# Loops on a mixed greasy and charged face: an antibody Fv against a YraN family protein

The chemical problem here is a surface that asks for two things at once. The target, a YraN family protein from Changpingibacter yushuensis, offers tryptophans, leucines and valines that want to be buried, and right beside them arginines and glutamates that want a partner of opposite charge or a hydrogen bond. A binder has to serve both without spoiling either.

The structures and binding effects below are all computed, not measured, and may be mistaken.

Target sequence: MTSKLDHIPAFPVNGSTHEIGAWGESLACKHLEARGFLILDRNWRTRYGELDVVAWSEPDATLIAVEVKTRREGGQVPAVLAISRQKVSRLRSMLGQWLAVHEVRSSALRVDLVAVTVNDAAGWYLEHIEAIA

Starting antibody, heavy then light variable domain: VH: EVQLQESGPSLVKPSQTLSLTCSVTGDSVDSLEWSWIRKFPGNKLEYMGYIDFEADTYYHPSLKSRISITRDTSKNQYYLQLNSVTTEDTATYYCARLGLNYWGQGTSVTVSS VL: DIVLTQSPATLSVTPGDSVSLSCRASQSVRHYLHWYQQKSHESPRLLIKYTPLLISGIPSRFSGSGSGTDFTLSINSVETEDFGMYFCQQSNEKPWTFGGGTKLEIK

Modelled complex:
């Protein structure tokens, strides 16, 4: 899936891995907001791990952990294929912990992946895979 | 099951240091973010700061020069120190966990000579 | 700092009335606006987090609406246990700030 967004932050051409990841996360959040999701939390960290984005789908009262992977095109493994079943299970567990802490009334929990691929011309492609768990 | 309880002096003289303890049961003080909030006479609430699981702190800018939040994981407690208090620091002080869904019962502190 | 202005300061009602409490932010807080109830001699109780999301265990007669700068807490058919203070709080940017409160009291 490919998405184009208004007000896209400038790609950090000479950026560190951290700066490129932060850019990809910002792009993912703009994509989610454009699709009507609410962003409840970002980079939620505890001693047990981290969630990149916690989002909310209002129509079905669903709480969503969104994992964001940003990769340059032509790399070894496409970002969409880089997430293991163990990682997905851990993200769902972390989302359950987020819910236990924040106690919002939700009907369902879900894990999504947003994969952002950047090419040499500073173009990008975003794929949002819903409900990978 | 998460419970927080504030303790400390109810009266502090101006220019002294206010020291408060929050005792926590049902969760670990190094697992999340742990906050101090105060409520002034007249019902004004102020978020003072927190300590996170890495022991990094955030402080309200107006308090940054005189506030300190620390913890002791062996006692499962965290602490507020507020230096150089004035009568303007008279308030009910609350400890609270991240998300502000669990609060202690509050402790009233009067700063008076 | 983001200033939250709550109105009215006091709202006198009879049980069974429906009421709306206002919170206005000095700049957009998007949906990072939360509501608390505080009864006499009690700690604040979280009602709504990330307007409009209701907290588990809070009765459905409470609802939140609004975004950006204008927010409303609604109580449909006030019950006797609902009287007390209500505060809004924003977490869009630090320092996190609270409104001045609305007192809901029996007429």
């Amino acid at each position: 899936m490919t998405s184009k967004l208004d007000h896209i932050p400038a790609f950090p051409v000479n950026g560190s891995t951290h700066e490129i990841g932060a850019w990809g996360e910002s792009l993912a959040c703009k994509h989610l907001e454009a699709r009507g999701f609410l962003i409840l939390d970002r980079n939620w960290r505890t001693r047990y791990g981290e969630l990149d984005v916690v989002a909310w789908s209002e129509p079905d009262a669903t709480l969503i952990a969104v994992e964001v992977k940003t990769r340059r095109e032509g790399g070894q493994v496409p970002a969409v294929l880089a997430i293991s079943r163990q990682k997905v299970s851990r993200l769902r567990s972390m989302l359950g912990q987020w819910l236990a802490v924040h106690e919002v009334r939700s009907s369902a929990l879900r894990v999504d992946l947003v994969a952002v691929t950047v090419n040499d011309a500073a173009g990008w492609y975003l794929e949002h895979i819903e409900a990978i768990a | 099951e998460v419970q927080l309880q504030e303790s400390g002096p109810s009266l502090v003289k101006p220019s002294q240091t206010l020291s408060l303890t929050c005792s926590v049961t049902g969760d670990s003080v190094d697992s999340l973010e742990w906050s101090w909030i105060r409520k002034f006479p007249g019902n004004k609430l102020e978020y003072m700061g927190y300590i996170d699981f890495e022991a990094d702190t955030y402080y309200h800018p107006s308090l940054k020069s005189r506030i300190s939040i620390t913890r002791d994981t062996s006692k499962n407690q965290y602490y507020l120190q507020l230096n150089s208090v004035t009568t303007e620091d008279t308030a009910t002080y609350y400890c609270a966990r991240l998300g502000l869904n669990y609060w202690g019962q509050g402790t009233s502190v009067t700063v008076s000579s | 700092d983001i200033v939250l202005t709550q109105s009215p300061a006091t709202l006198s009602v009879t049980p069974g009335d429906s009421v709306s409490l206002s919170c206005r932010a000095s700049q957009s807080v998007r949906h990072y606006l939360h509501w608390y109830q505080q009864k006499s001699h009690e700690s604040p109780r979280l009602l709504i987090k990330y307007t409009p999301l209701l907290i588990s265990g809070i009765p459905s007669r409470f609802s939140g609406s609004g975004s950006g700068t204008d927010f409303t807490l609604s109580i449909n058919s006030v019950e006797t246990e609902d009287f007390g203070m209500y505060f809004c709080q924003q977490s869009n940017e630090k320092p996190w700030t609270f409104g001045g409160g609305t007192k809901l009291e029996i007429k």

H: and L: mark the binder's heavy and light chains; residues without a prefix belong to the target. Numbers simply count along each chain, so they are not Kabat positions.

In the starting model, H:Asp30 and H:Glu54 formed salt bridges with Arg47 and Arg45. The third heavy loop sat near Val101 and Glu103, while the light chain covered Leu40, Trp56, Trp98 and Val104. This was the first baseline.

## H:Phe53Tyr with L:Arg30Lys

This mutant changed the second heavy loop and the first light loop, and its predicted binding was about level with the baseline, which stayed in place. H:Phe53 had packed on Arg45, Thr46 and Arg47, and H:Tyr53 packed on the same three. L:Arg30 had no steady target contact, and neither did its Lys replacement, another positive residue. Similar contacts probably explain the similar result.

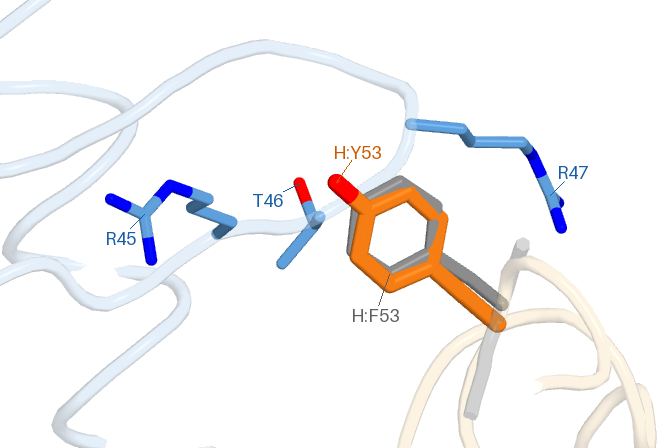
H:Phe53Tyr with target residues Arg45, Thr46 and Arg47; the old side chain is gray, the new one orange and the target blue. Only one of the repeated predictions is pictured each time, with dashes for its possible hydrogen bonds; the description keeps to bonds found in a majority of the models.

## H:Asn101Arg with L:Tyr50Ile and L:Ser56Asp

With one edit in the third heavy loop and two in the second light loop, this mutant was a far poorer predicted binder, and the baseline stood. H:Asn101 had hydrogen-bonded to Glu103 and to the backbone of Val101, L:Tyr50 had packed on Leu40 and Trp98, and L:Ser56 had hydrogen-bonded to Glu103. The mutant's placement was too uncertain to read new contacts. L:Asp56 would put a negative charge near Glu103, which may have hurt, but the three edits can't be separated.

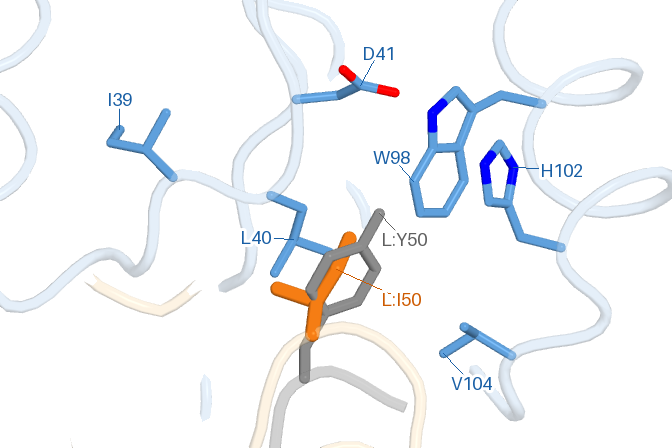
L:Tyr50Ile with target residues Ile39, Leu40, Asp41, Trp98, His102 and Val104.

## H:Leu98Phe with L:Lys49Ser and L:Leu53Phe

These edits touched the third heavy loop, the light framework and the second light loop. Together they were predicted to weaken binding by a large margin, so the baseline was kept. H:Leu98 had packed on Val101, L:Lys49 on His102, and L:Leu53 on Leu40, Trp56 and Val104. No trustworthy placement came out for the mutant. Two larger aromatic side chains may have been hard to fit, though the contacts can't confirm it.

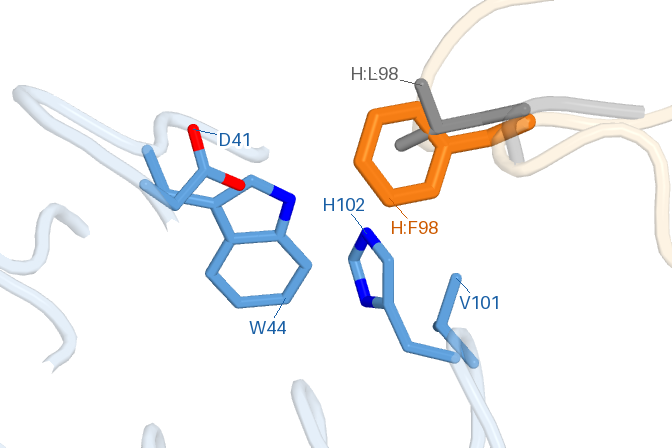
H:Leu98Phe, laid onto the earlier design's pose, with target residues Asp41, Trp44, Val101 and His102.

## H:Ser31Val with H:Asn101Thr

Here the edits fell in the first and third heavy loops. The mutant outperformed the baseline in silico and replaced it. H:Ser31 had made only marginal contact with Thr46 and Arg47; H:Val31 packed on Tyr48, and its backbone hydrogen-bonded with that of Arg47. H:Thr101 kept the hydrogen bond to the backbone of Val101 but swapped the one to Glu103 for packing. The added nonpolar contact at Tyr48 may have helped, but neither edit was tested alone.

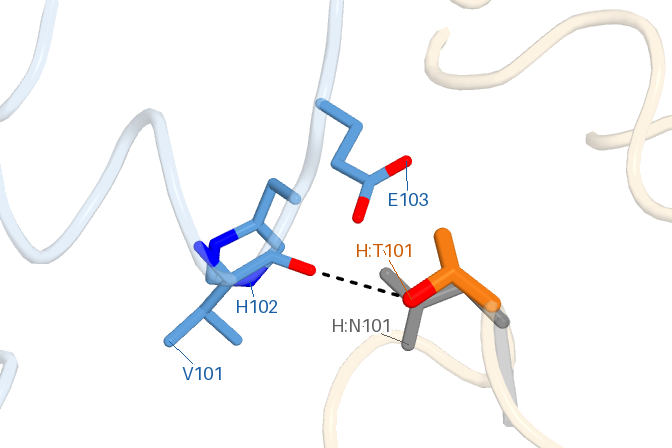
H:Asn101Thr with target residues Val101, His102 and Glu103.

## H:Tyr102Val with L:Leu53Arg

This pair, in the third heavy loop and second light loop, made a poorer predicted binder, and the baseline remained. H:Tyr102 had hydrogen-bonded to Glu103; H:Val102, whose side chain cannot hydrogen-bond, had no steady contact. L:Arg53 gained a salt bridge with Glu58 and still packed on Trp56 and Val104, but lost Leu40. The new salt bridge evidently did not make up for the mutant's losses, whichever edit mattered more.

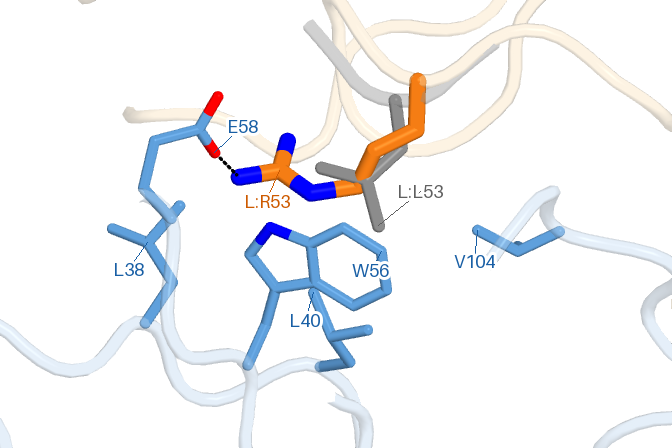
L:Leu53Arg with target residues Leu38, Leu40, Trp56, Glu58 and Val104.

## H:Glu54Asn with L:Leu53Phe

One edit sat in the second heavy loop, the other in the second light loop. Predicted binding fell far below the baseline, which was retained. H:Glu54 had held a salt bridge with Arg45, and L:Leu53 had packed on Leu40, Trp56 and Val104. The mutant's pose was not reliable enough to show what replaced them. Neutral Asn cannot form that salt bridge, a likely part of the loss.

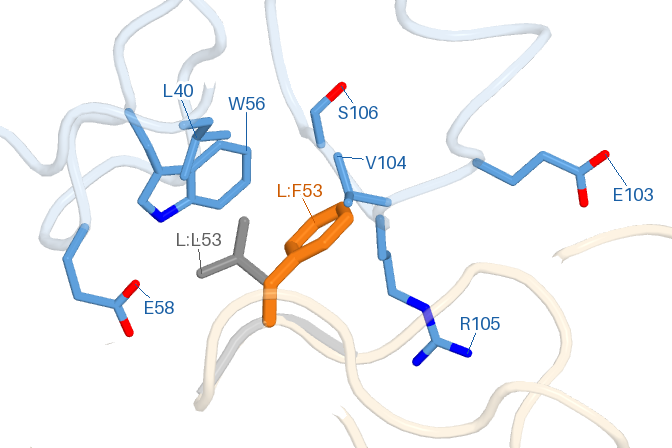
L:Leu53Phe, laid onto the earlier design's pose, with target residues Leu40, Trp56, Glu58, Glu103, Val104, Arg105 and Ser106.

## H:Arg97Asp with H:Tyr102Trp and L:Tyr32Glu

Two edits in the third heavy loop and one in the first light loop gave a mutant that underperformed badly in silico, leaving the baseline unchanged. H:Arg97 had packed on Val101, and H:Asp97 hardly touched it. H:Trp102 kept the hydrogen bond to Glu103 and added packing on Ala100, Val101 and Glu103. L:Tyr32 had packed on Ile39 and Leu40 and hydrogen-bonded to the backbone of Ile39, but L:Glu32 only grazed Leu40. A charged side chain is probably a poor match for that greasy patch.

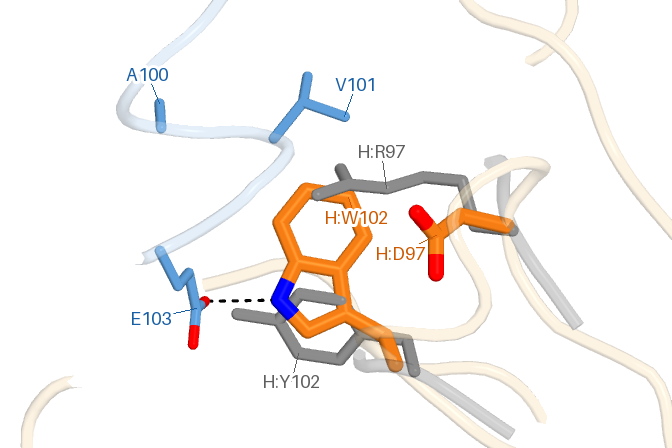
H:Arg97Asp and H:Tyr102Trp with target residues Ala100, Val101 and Glu103.

## H:Glu54Tyr with L:Tyr32Phe

This mutant, edited in the second heavy and first light loops, was a much poorer predicted binder, and the baseline held. H:Glu54 lost its salt bridge, since H:Tyr54 made only slight contact with Arg45. L:Phe32 still packed on Leu40 but gave up Ile39, including the hydrogen bond to its backbone. Both losses fit the chemistry: Tyr carries no negative charge for Arg45, and Phe has no hydroxyl.

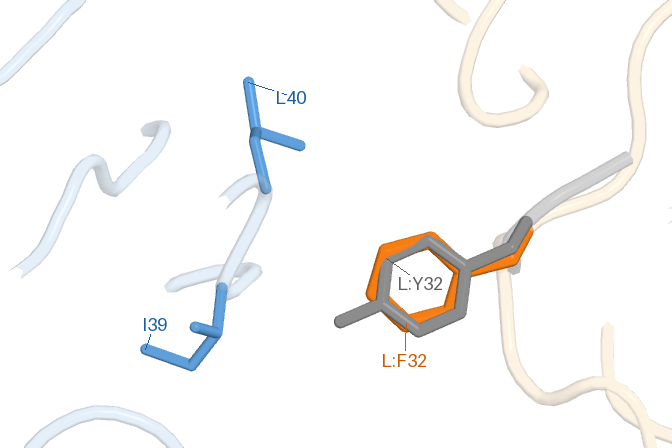
L:Tyr32Phe with target residues Ile39 and Leu40.

## H:Thr101Ala with L:Tyr50Ser

These edits shortened side chains in the third heavy loop and second light loop. The mutant was predicted to strengthen binding and became the new baseline. On paper it lost contacts: H:Thr101 had bonded to the backbone of Val101 and packed on Glu103, and L:Tyr50 had packed on Leu40 and Trp98, yet both replacements made only glancing contact. Elsewhere, H:Leu98 gained packing on Trp44 and L:Lys49 on Val104. Those gains look modest beside the losses, so the contacts don't really explain the improvement.

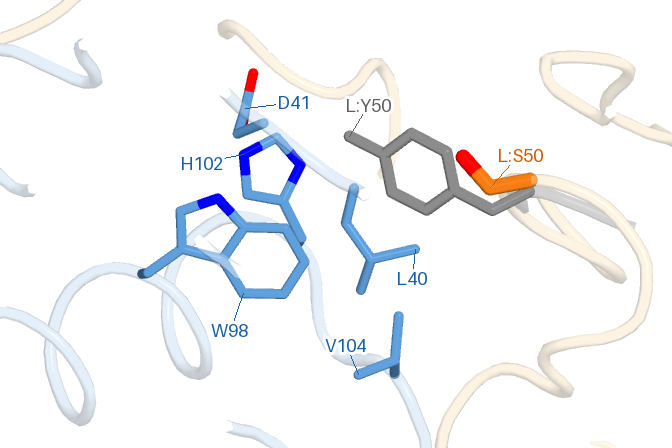
L:Tyr50Ser with target residues Leu40, Asp41, Trp98, His102 and Val104.

## H:Phe53Tyr with L:Thr51Arg

The heavy edit had been tried before, now beside a change in the second light loop. This mutant was a poorer predicted binder, and the baseline was not replaced. H:Tyr53 kept the packing on Arg45, Thr46 and Arg47 and added a hydrogen bond to Arg45. L:Thr51 had scarcely touched Leu38, whereas L:Arg51 formed a salt bridge with Glu58. Contacts were gained, so they don't account for the drop.

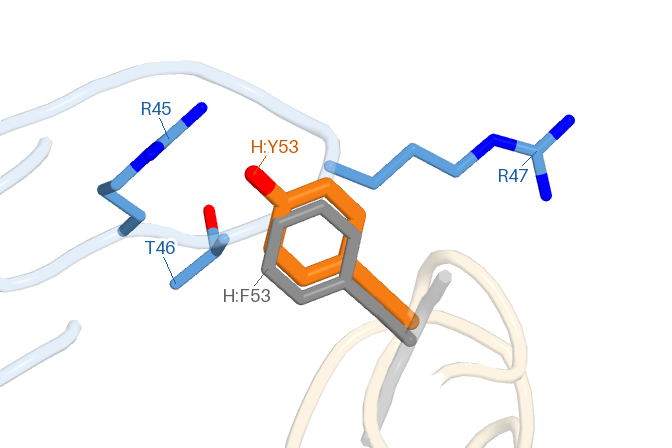
H:Phe53Tyr with target residues Arg45, Thr46 and Arg47.

## H:Ala101Thr with L:Leu53Tyr

Combining a third heavy loop edit with one in the second light loop was predicted to weaken binding severely; the baseline stayed. H:Ala101 had only brushed Val101 and His102, while L:Leu53 had packed on Leu40, Trp56 and Val104. The mutant had no dependable pose, so its contacts give no explanation. Tyr is larger and more polar than Leu, which may not suit that greasy contact.

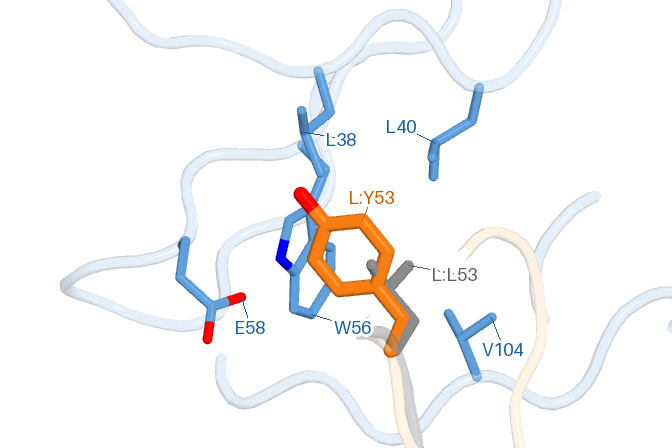
L:Leu53Tyr, laid onto the earlier design's pose, with target residues Leu38, Leu40, Trp56, Glu58 and Val104.

## H:Leu98Glu with L:Ser50Tyr and L:Ile55Leu

One edit lay in the third heavy loop and two in the second light loop. The mutant was a better predicted binder and took over as the baseline. H:Leu98 had packed on Trp44 and Val101; H:Glu98 hydrogen-bonded to Trp44 and still packed on Val101. L:Tyr50 restored packing on Leu40 and Trp98. L:Leu55 kept Glu103 but lost Val104. The regained aromatic contact with Trp98 is a plausible contributor, though the edits were never separated.

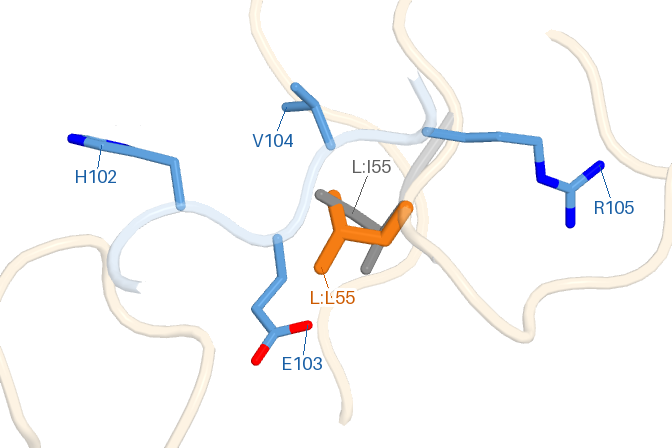
L:Ile55Leu with target residues His102, Glu103, Val104 and Arg105.

## H:Leu32Gly with H:Gly99Arg and L:Tyr50Phe

Spread over the first and third heavy loops and the second light loop, these edits made a far poorer predicted binder, and the baseline survived. H:Leu32 had packed on Thr46 and Val101; H:Gly32, with no side chain to offer, had no steady contact. H:Arg99 gained a salt bridge with Asp41 and packing on His102. L:Phe50 kept Leu40 and Trp98 and added His102. The lost greasy contact at H:32 is the clearest candidate for the drop.

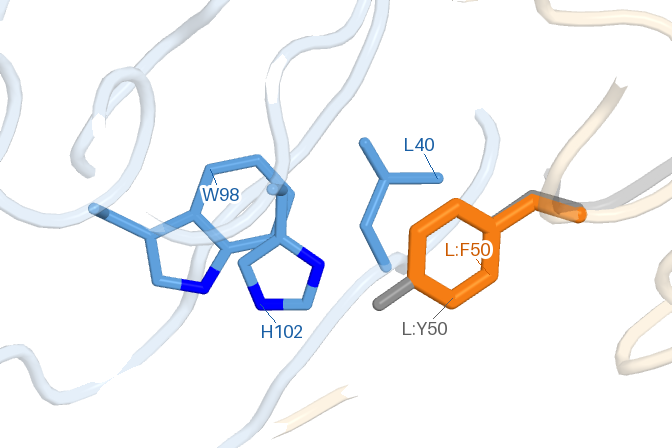
L:Tyr50Phe with target residues Leu40, Trp98 and His102.

## L:Leu54Phe with L:Leu55Gln

Both edits were neighbours in the second light loop, and the mutant underperformed the baseline in silico, so nothing was carried forward. L:Phe54 kept the backbone hydrogen bond with Arg105 and added packing on it. L:Gln55 still packed on Glu103 and gained hydrogen bonds to the backbones of His102 and Glu103. Only L:Pro52's packing on Leu38 disappeared. The contact list therefore leaves the decline largely unexplained.

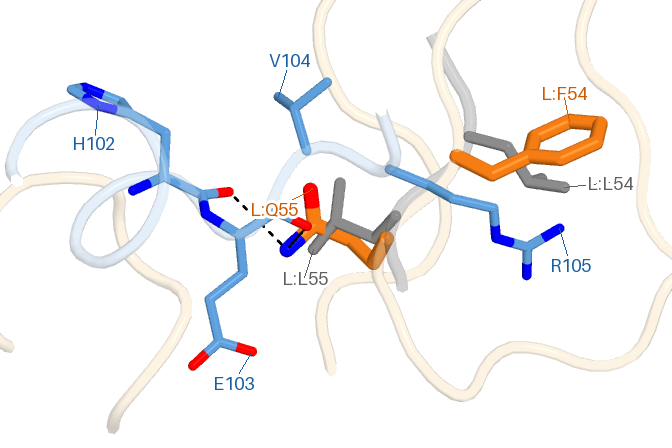
L:Leu54Phe and L:Leu55Gln with target residues His102, Glu103, Val104 and Arg105.

## H:Leu32Phe with L:Pro52Met and L:Ser56Asn

This mutant, with one edit in the first heavy loop and two in the second light loop, was predicted to bind about as well as the baseline, which stayed. H:Phe32 kept Thr46 and Val101 and added Trp44. L:Met52 exchanged Leu38 for Glu58. L:Asn56 kept the backbone pairing with Glu103 and added side-chain hydrogen bonds to it. The extra contacts brought no predicted gain.

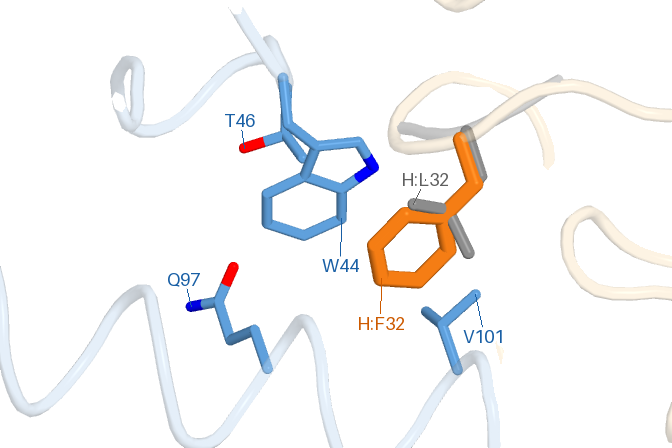
H:Leu32Phe with target residues Trp44, Thr46, Gln97 and Val101.

## H:Gly99Ile with L:Lys49His and L:Leu54Tyr

These edits fell in the third heavy loop, the light framework and the second light loop. Predicted binding dropped far below the baseline, which was kept. H:Ile99 packed on His102, and L:Tyr54 added packing on Arg105. L:Lys49 had hydrogen-bonded to His102 and packed on Val104, but L:His49 only packed on His102. H:Arg97 also lost its hydrogen bond to the backbone of Ala100, and H:Glu98 its packing on Val101. Those losses may have outweighed the gains.

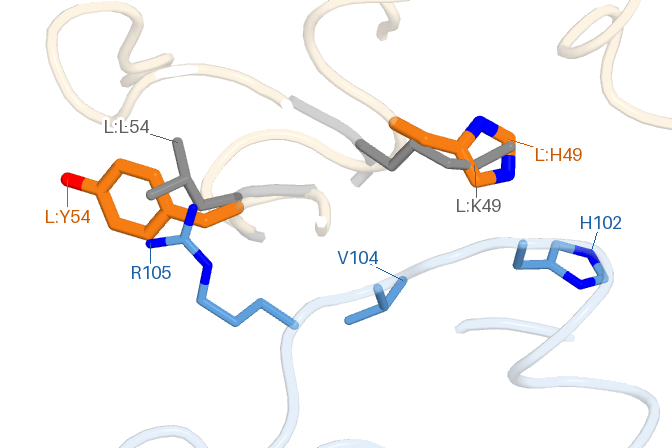
L:Lys49His and L:Leu54Tyr with target residues His102, Val104 and Arg105.

## The best design and what this target wants

The best design was the baseline set by H:Leu98Glu, L:Ser50Tyr and L:Ile55Leu. It differed from the start by H:Ser31Val, H:Leu98Glu, H:Asn101Ala and L:Ile55Leu, and was a far better predicted binder than the starting antibody.

Best design, heavy then light variable domain: VH: EVQLQESGPSLVKPSQTLSLTCSVTGDSVDVLEWSWIRKFPGNKLEYMGYIDFEADTYYHPSLKSRISITRDTSKNQYYLQLNSVTTEDTATYYCAREGLAYWGQGTSVTVSS VL: DIVLTQSPATLSVTPGDSVSLSCRASQSVRHYLHWYQQKSHESPRLLIKYTPLLLSGIPSRFSGSGSGTDFTLSINSVETEDFGMYFCQQSNEKPWTFGGGTKLEIK

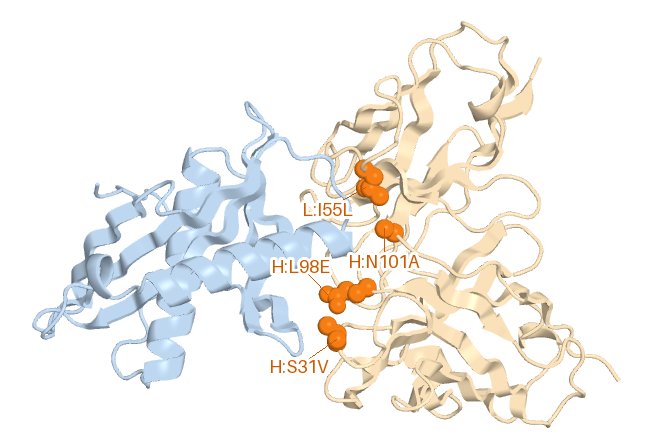
The whole final complex, with the target pale blue, the binder pale orange and the side chains that differ from the start as orange spheres.

The predictions favor keeping a negative charge at H:54 to pair with Arg45; Asn and Tyr both came with large losses, though always alongside another edit. H:Asp30 held its salt bridge with Arg47 and was never tested. At H:32 a greasy side chain seems right: Phe matched Leu, while Gly appeared in a far poorer mutant. At H:53, Tyr seems tolerable but brought no gain.

In the third heavy loop, H:101 appears to want something small, and H:Glu98 suits a spot beside Trp44. H:Tyr102 is best left alone, as is H:Gly99, where both larger side chains came with large losses.

On the light chain, L:Leu53 looks like the firmest greasy anchor: Phe, Tyr and Arg all appeared in poorer mutants. L:Tyr32 is worth keeping for its greasy packing and hydrogen bond at Ile39. Lys at L:49 and Leu at L:54 and L:55 are the safer choices. L:50 is less clear, since Tyr and Ser both featured in improved designs.

What to avoid is adding bulk or charge merely to collect contacts. Both new salt bridges to Glu58 came in poorer mutants, and so did the one to Asp41. Since every mutant combined edits, these are leanings to test one change at a time, not settled rules.